# An antibody Fv against a Methanosarcinales peptidase A2 domain-containing protein

The binder covers a surface of this protein where acidic side chains, on helices and loops, lie beside strands bearing aromatic and aliphatic groups.

Target sequence: MSECIYPYRIIRGVSSPIIPVIIMKGVNMARIYAYVDSGATYSVFSADDAEKLGMDMEMGEPRYLMTGDGGSILIYLHDIKLEIGACTFNAVVGFSDHLGIGFDILGRKSVFERLVFCFDDRREELRILEE

Starting Fv: VH: QVQLVQSGAEVKKPGSSVKVSCKASGYNILDGGLHWVRQAPGQGLEWMGVIFPKWGFTDYNQRFKGRVTITADESTSTAYMELSSLRSEDTAVYYCARRDAKLGGLDYWGQGTLVTVSS VL: DIVMTQTPLSLSVTPGQPASISCRSSRSFLSETELKLLHWYLQKPGQSPQLLIYKLSNRVIGVPDRFSGSGSGTDFTLKISRVEAEDVGVYYCSQKYNAPWTFGQGTKLEIK

Modelled complex:
Amino acid sequence: MSECIYPYRIIRGVSSPIIPVIIMKGVNMARIYAYVDSGATYSVFSADDAEKLGMDMEMGEPRYLMTGDGGSILIYLHDIKLEIGACTFNAVVGFSDHLGIGFDILGRKSVFERLVFCFDDRREELRILEE
Amino acid sequence: QVQLVQSGAEVKKPGSSVKVSCKASGYNILDGGLHWVRQAPGQGLEWMGVIFPKWGFTDYNQRFKGRVTITADESTSTAYMELSSLRSEDTAVYYCARRDAKLGGLDYWGQGTLVTVSS
Amino acid sequence: DIVMTQTPLSLSVTPGQPASISCRSSRSFLSETELKLLHWYLQKPGQSPQLLIYKLSNRVIGVPDRFSGSGSGTDFTLKISRVEAEDVGVYYCSQKYNAPWTFGQGTKLEIK
Repeated sequence: MSECIYPYRIIRGVSSPIIPVIIMKGVNMARIYAYVDSGATYSVFSADDAEKLGMDMEMGEPRYLMTGDGGSILIYLHDIKLEIGACTFNAVVGFSDHLGIGFDILGRKSVFERLVFCFDDRREELRILEE
Repeated sequence: QVQLVQSGAEVKKPGSSVKVSCKASGYNILDGGLHWVRQAPGQGLEWMGVIFPKWGFTDYNQRFKGRVTITADESTSTAYMELSSLRSEDTAVYYCARRDAKLGGLDYWGQGTLVTVSS
Repeated sequence: DIVMTQTPLSLSVTPGQPASISCRSSRSFLSETELKLLHWYLQKPGQSPQLLIYKLSNRVIGVPDRFSGSGSGTDFTLKISRVEAEDVGVYYCSQKYNAPWTFGQGTKLEIK
């Protein structure tokens, strides 16, 4: 069992569990920073991230995702590879035009099912445990 | 050589329905979304909805919800837009249009189908 | 719904003179991703609409370089540096950020 520890990042004065993620499709790859969100069913990345991977976002499976304010956003599901910590794996990820100036999000499907996340707010650290 | 060829003009009575066809050639109709946009005489463009035929996913302008149904038939490479409970204000030219993935906009439009609703 | 408001709704231009069409959105578009959702269409008399400017500022192949698009926030502009007779038609700005996708009311360009 290995462990990776990431300090929280300060965004707009708030210390947040935002970590680096390598996203990959075919020969294309990019480094992004994603908010680790146990309340999100799917990981959702920006349309710019899809473009960095040479992907047409709208070729994925369209799906409405409910937001915390009771509204919904349209996302497009794609299979890509993620590298988080020392772990590389396939994931189902949504891409959306609707993230605005918000962060990319890591959600439960394909991600929390593979990795154990420990949120240590006292130390302002995110710990990732893998088997 | 992408082409979208629509069915011919129709004259309808109020309360009836119309089904406009849009035959796609030069690309696989399963690739992305096919949109419907209408234009009343002397007026601007109004987006009606989209179908993603590969997934069976549709989305509609709420102004038309309950009256518009968009479908597609892969075997004939043809999409359909059906508008029910027609009113005189539904008199318009109806366009199908496809988004080009590289450009992001609707760059391939059908020739338009005039639907006239009159008593 | 995101409202796209065009001004002017009509303009008449002497050939060779510039033209400018303004489009204001009810939603602010600031990020690079969001700005790529702004497009301009031209509908020439008797024709279907055609894509003119895509992703805010890019000309479709075959569109003359006298056309340019720009903007951010709520304010977007289509400029024609020297109007020619073939430029006659109705110009629409559009957004595809949210369904329903919406268009401006149109700006009719005529030759004076």

All structures and binding effects here are computed, not measured. Numbering is sequential along each chain. Each variant is built on and compared with the reference, the best design so far.

## The third loops and the light-chain edge

Heavy-chain K102, in CDR-H3, has no steady target contact. What does K102R do?

Predicted binding is essentially unchanged, and the reference stays. Arginine also finds no lasting partner, so the swap probably just preserves a charge outside the interface.

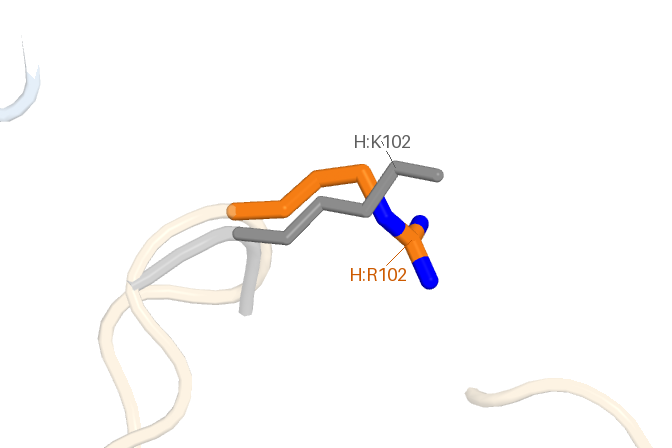
Heavy-chain K102R, old side chain gray and new orange, with no target residue (blue in other close-ups) near enough to draw. In every panel, a dashed line is a polar contact in that particular model; the text goes by what most predictions agree on, which may be fewer bonds.

Light-chain T33 hydrogen-bonds to and rests against target D48, while light-chain V60 makes no stable contact. How does T33S+V60L fare?

The calculation disfavors it, and it is dropped. Serine keeps both interactions and adds a backbone hydrogen bond to target D48, while leucine stays unengaged. These contacts do not explain the loss.

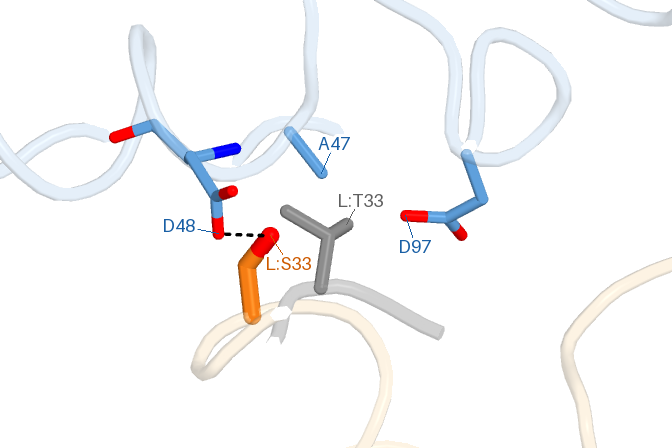
Light-chain T33S beside target A47, D48 and D97.

Light-chain K96, in CDR-L3, forms a salt bridge with target E58. What follows from K96N?

Predicted binding is greatly reduced, so lysine stays. Asparagine makes a backbone hydrogen bond with target H98 instead, and heavy-chain R99 switches from target D56 to D97. Losing a positive charge against this acidic patch is the likely cost.

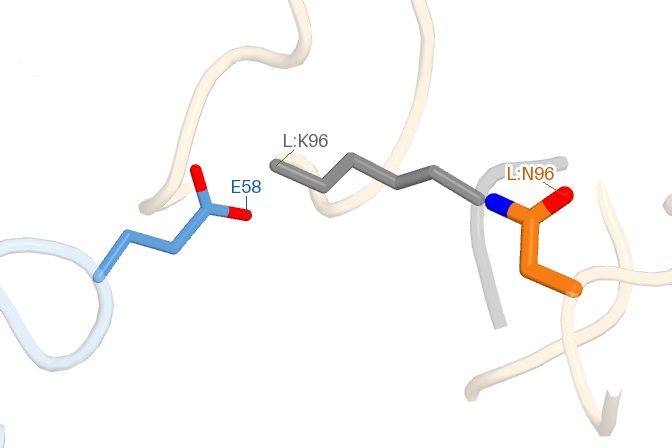
Light-chain K96N beside target E58.

Light-chain S31 lies against target I101, light-chain L38 has no steady contact, and light-chain A99 grazes target Y64. What about S31N+L38I+A99P?

This variant is favored by the calculation and becomes the reference. Proline settles against target Y64 and L74, while neither asparagine nor isoleucine holds a contact, and heavy-chain F57 leaves target L74. Proline's nonpolar ring may help, but no mutation can be credited alone.

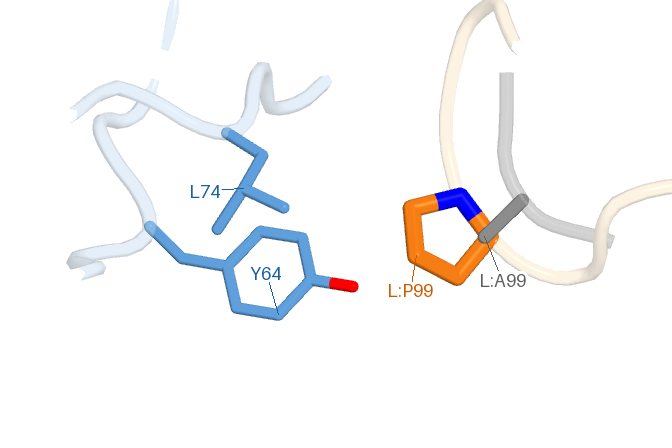
Light-chain A99P with target Y64 and L74.

Heavy-chain R99 forms salt bridges with target D56 and E58, and light-chain N98 hydrogen-bonds to the backbone of target S72 and L74. How does R99K+N98L compare?

It is predicted to diminish binding sharply and is discarded. Lysine pairs with target E58 and D97 but misses D56, and leucine only brushes target S72 and H98. Losing either arginine's broad charged group or asparagine's hydrogen-bonding amide could be responsible.

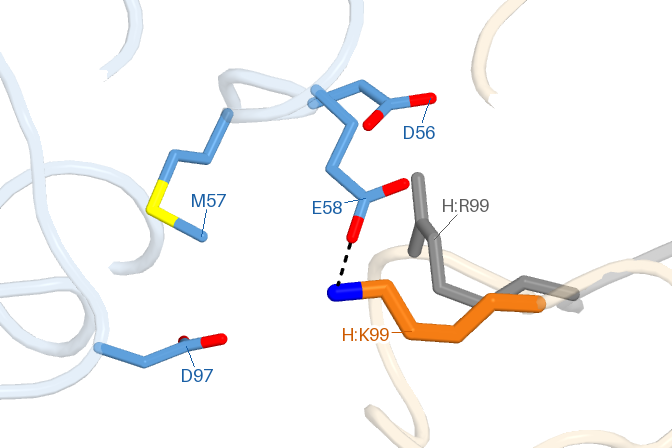
Heavy-chain R99K among target D56, M57, E58 and D97.

## Around CDR-H3 and CDR-L2

Heavy-chain D107, in CDR-H3, has no regular partner on the target. Does D107Y matter?

Predicted binding is improved, and the mutation joins the reference. Tyrosine makes no steady contact either, leaving the gain unexplained, though removing a negative charge might suit an acidic target.

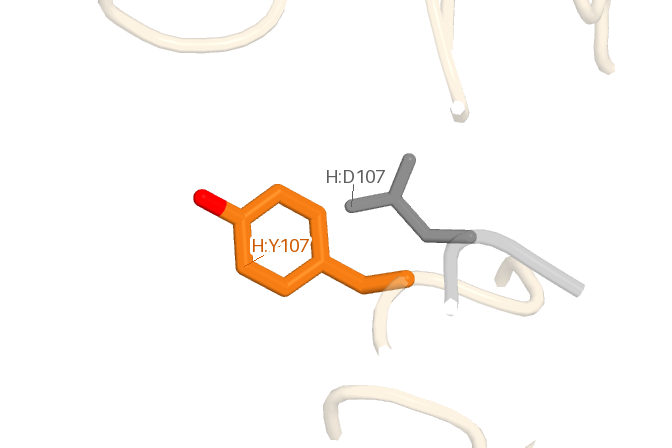
Heavy-chain D107Y, with no target residue close enough to show.

Light-chain V60, in CDR-L2, does not engage the target. What happens with V60L alone?

Predicted binding holds about level, and valine is retained. Leucine is equally unengaged, as might be expected for a conservative swap outside the contact area.

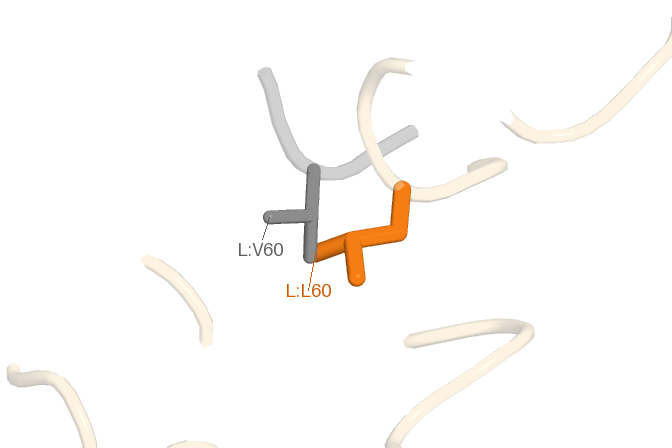
Light-chain V60L, with no target residue within drawing range.

Heavy-chain R99 still pairs with target D56 and E58. What is the effect of R99L?

The calculation strongly disfavors it, so arginine remains. Leucine loses the salt bridges and only skims target E58. A new bridge from light-chain K96 to target D97 does not compensate. This lone mutation suggests that arginine's charge pairing is central.

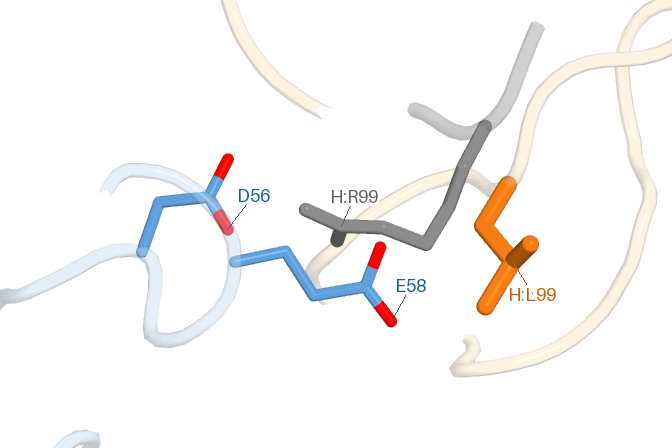
Heavy-chain R99L with target D56 and E58.

## The polar contacts of CDR-L1 and CDR-L3

Light-chain T33 sits against target D48 and hydrogen-bonds to it. What does T33S do by itself?

Predicted binding barely moves, and the reference stands. Serine keeps the hydrogen bond without the packing, so threonine's methyl seems dispensable here. Light-chain T33S and V60L are thus each tolerated, although the pair is disfavored on the starting design.

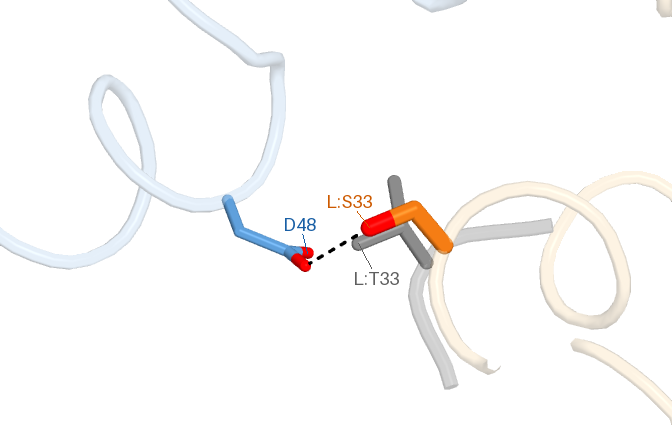
Light-chain T33S next to target D48.

In the current reference, light-chain N98 only grazes target H98. How is N98Y received?

It is predicted to diminish binding and is set aside. Tyrosine merely brushes target S72 and H98, while light-chain K36 loses its salt bridge to target E51. The larger ring may disturb the fit without adding useful packing.

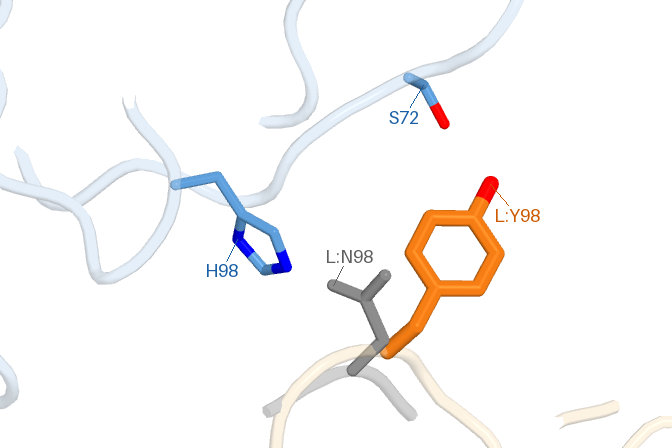
Light-chain N98Y near target S72 and H98.

## The strand surface and neighboring loops

Heavy-chain F57 covers target P62, Y64 and L74, while light-chain P99 now lightly touches target Y64. What comes of F57L+P99D?

Predicted binding is much reduced, and neither mutation is kept. The binder shifts, with leucine reaching only target P62. Aspartate hydrogen-bonds to target Y64, but light-chain contacts with target D48 and E51 disappear. Reduced aromatic coverage and an added charge beside nonpolar residues are both plausible causes.

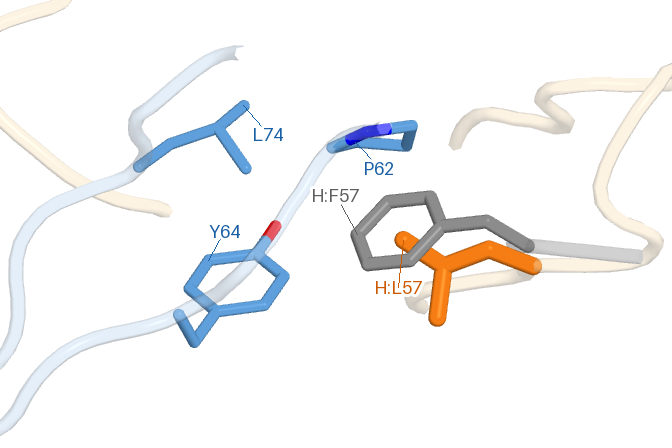
Heavy-chain F57L with target P62, Y64 and L74.

Neither heavy-chain G105 nor light-chain P100 holds a target contact. What does G105A+P100I bring?

It is predicted to boost binding greatly and becomes the reference. Neither new residue engages the target, but light-chain N98 gains hydrogen bonds to target E58 and Y76 and nestles against the latter. Replacing glycine or proline alters backbone freedom, so one or both mutations may reposition the loops.

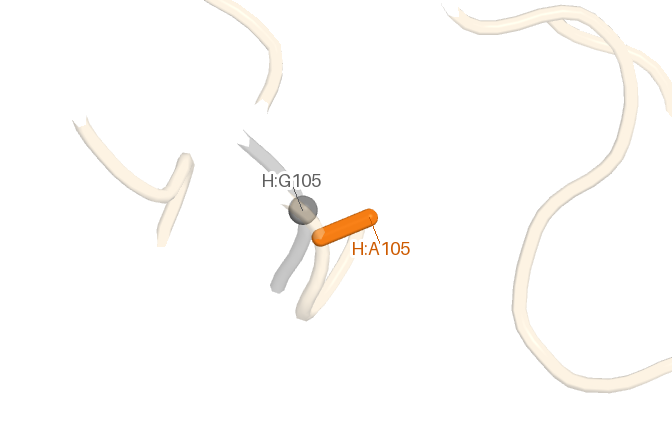
Heavy-chain G105A, with no target residue near enough to appear.

Heavy-chain F57 contacts target P62, Y64 and L74, while light-chain Y97 and P99 rest on target H98 and L74, respectively. How does F57D+Y97W+P99I perform?

It is heavily disfavored by the calculation and dropped. No reliable bound arrangement emerges, so new contacts cannot be described. Aspartate on a nonpolar patch is a reasonable suspect, though the bulkier light-chain residues could also interfere.

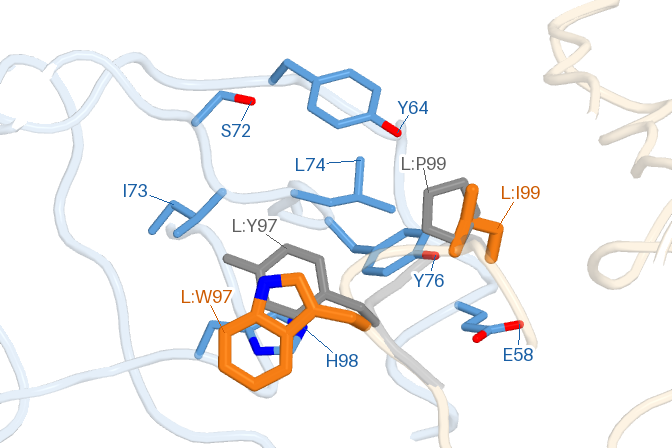
Light-chain Y97W+P99I with target residues including Y64, L74, Y76 and H98.

## The acidic patch and its aromatic neighbors

Light-chain K96 remains paired with target E58. What does K96R change?

Predicted binding is about the same, so lysine stays. Arginine preserves the salt bridge. Together with the asparagine result, this suggests that positive charge matters more here than exact shape.

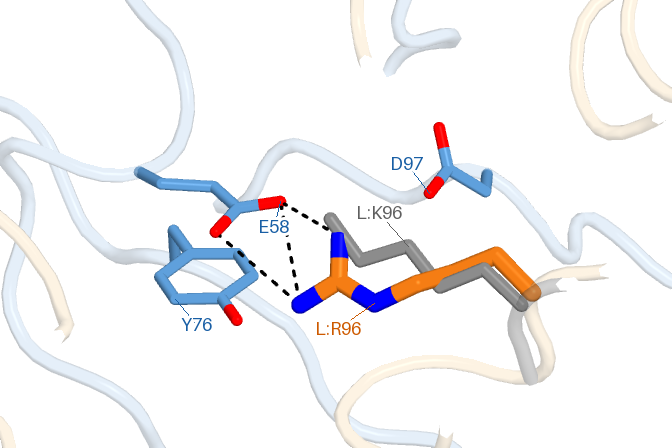
Light-chain K96R with target E58, Y76 and D97.

Heavy-chain W55 lies over target G60, E61 and P62, hydrogen-bonding to the glycine backbone. Heavy-chain D59 hydrogen-bonds to target Y64, and heavy-chain R99 bridges target D56 and E58. What results from W55R+D59K+R99H?

Predicted binding is sharply reduced, and the reference is kept. In a shifted arrangement, arginine pairs with target E61 and D79, lysine has no steady partner, and histidine just reaches target M59. The new salt bridges apparently cannot replace the interactions surrendered.

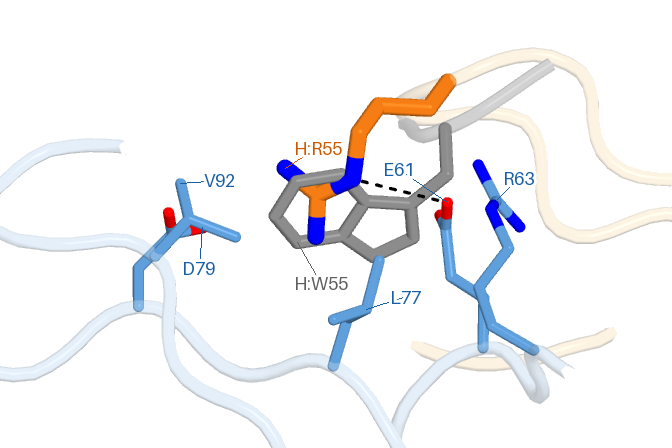
Heavy-chain W55R, with the old binder overlaid on the new pose, near target E61, R63 and D79.

Heavy-chain R99 pairs with target D56 and E58, light-chain T33 hydrogen-bonds to target D48, and light-chain Y97 leans on target H98. Where does R99I+T33F+Y97E land?

The calculation disfavors it, and it goes no further. Isoleucine and glutamate scarcely reach target E58 and H98, respectively, while phenylalanine lies against target S46, L99 and G102. The added packing probably fails to offset the lost interactions, though the effects cannot be separated.

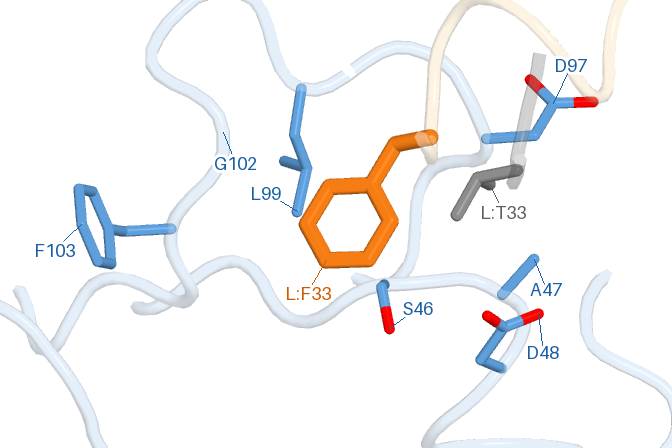
Light-chain T33F with target residues including S46, D48, L99 and G102.

Heavy-chain D59 touches and hydrogen-bonds to target Y64, and light-chain Y97 rests against target H98. What about D59F+Y97I?

Predicted binding is reduced, leaving the reference in place. Phenylalanine still touches target Y64 but cannot supply the hydrogen bond, isoleucine holds no contact, and light-chain N98 loses hydrogen bonds to target E58 and H98. Either mutation could account for the decline.

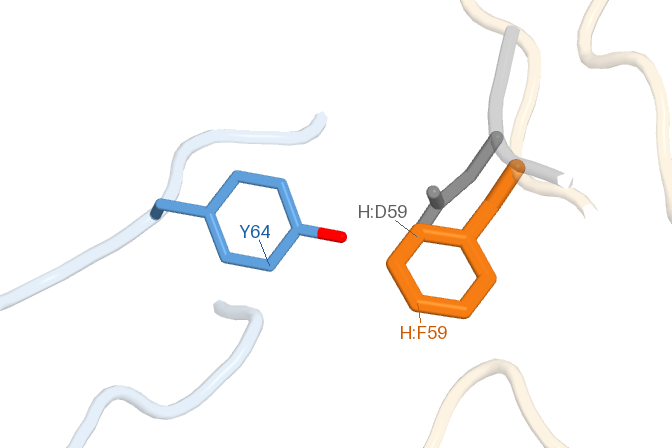
Heavy-chain D59F beside target Y64.

## The whole interface

The best design carries heavy-chain G105A+D107Y and light-chain S31N+L38I+A99P+P100I. Its predicted binding is greatly improved over the start, and its interface is modelled with confidence.

Final Fv: VH: QVQLVQSGAEVKKPGSSVKVSCKASGYNILDGGLHWVRQAPGQGLEWMGVIFPKWGFTDYNQRFKGRVTITADESTSTAYMELSSLRSEDTAVYYCARRDAKLGALYYWGQGTLVTVSS VL: DIVMTQTPLSLSVTPGQPASISCRSSRSFLNETELKLIHWYLQKPGQSPQLLIYKLSNRVIGVPDRFSGSGSGTDFTLKISRVEAEDVGVYYCSQKYNPIWTFGQGTKLEIK

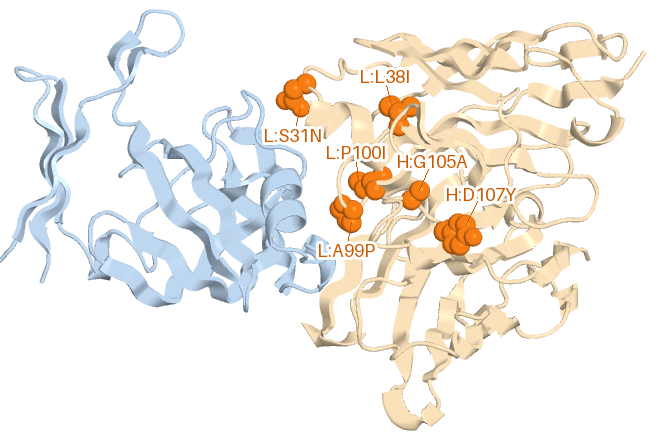
The final complex, target pale blue and binder pale orange, with side chains that differ from the start as orange spheres.

The predictions favor well-placed positive charges: arginine at heavy-chain 99 for target D56 and E58, and lysine or arginine at light-chain 96 for target E58. In the final model, light-chain K36 and K55 also meet the acidic helix bearing target D48 and E51, where a small hydroxyl side chain suits light-chain 33.

Along the strands, they favor aromatic heavy-chain W55 and F57, hydrogen-bonding heavy-chain D59 and compact, nonpolar light-chain P99, although this evidence comes from combined mutations. Heavy-chain F52 packs there too but is untested. Near target H98, they prefer aromatic light-chain Y97 and small, polar light-chain N98. Loop positions without direct contacts can also improve predicted binding.

The calculations argue against removing the charges facing target E58, enlarging light-chain N98, or trading the heavy-chain aromatic rings for smaller or charged groups, even when new contacts appear in exchange.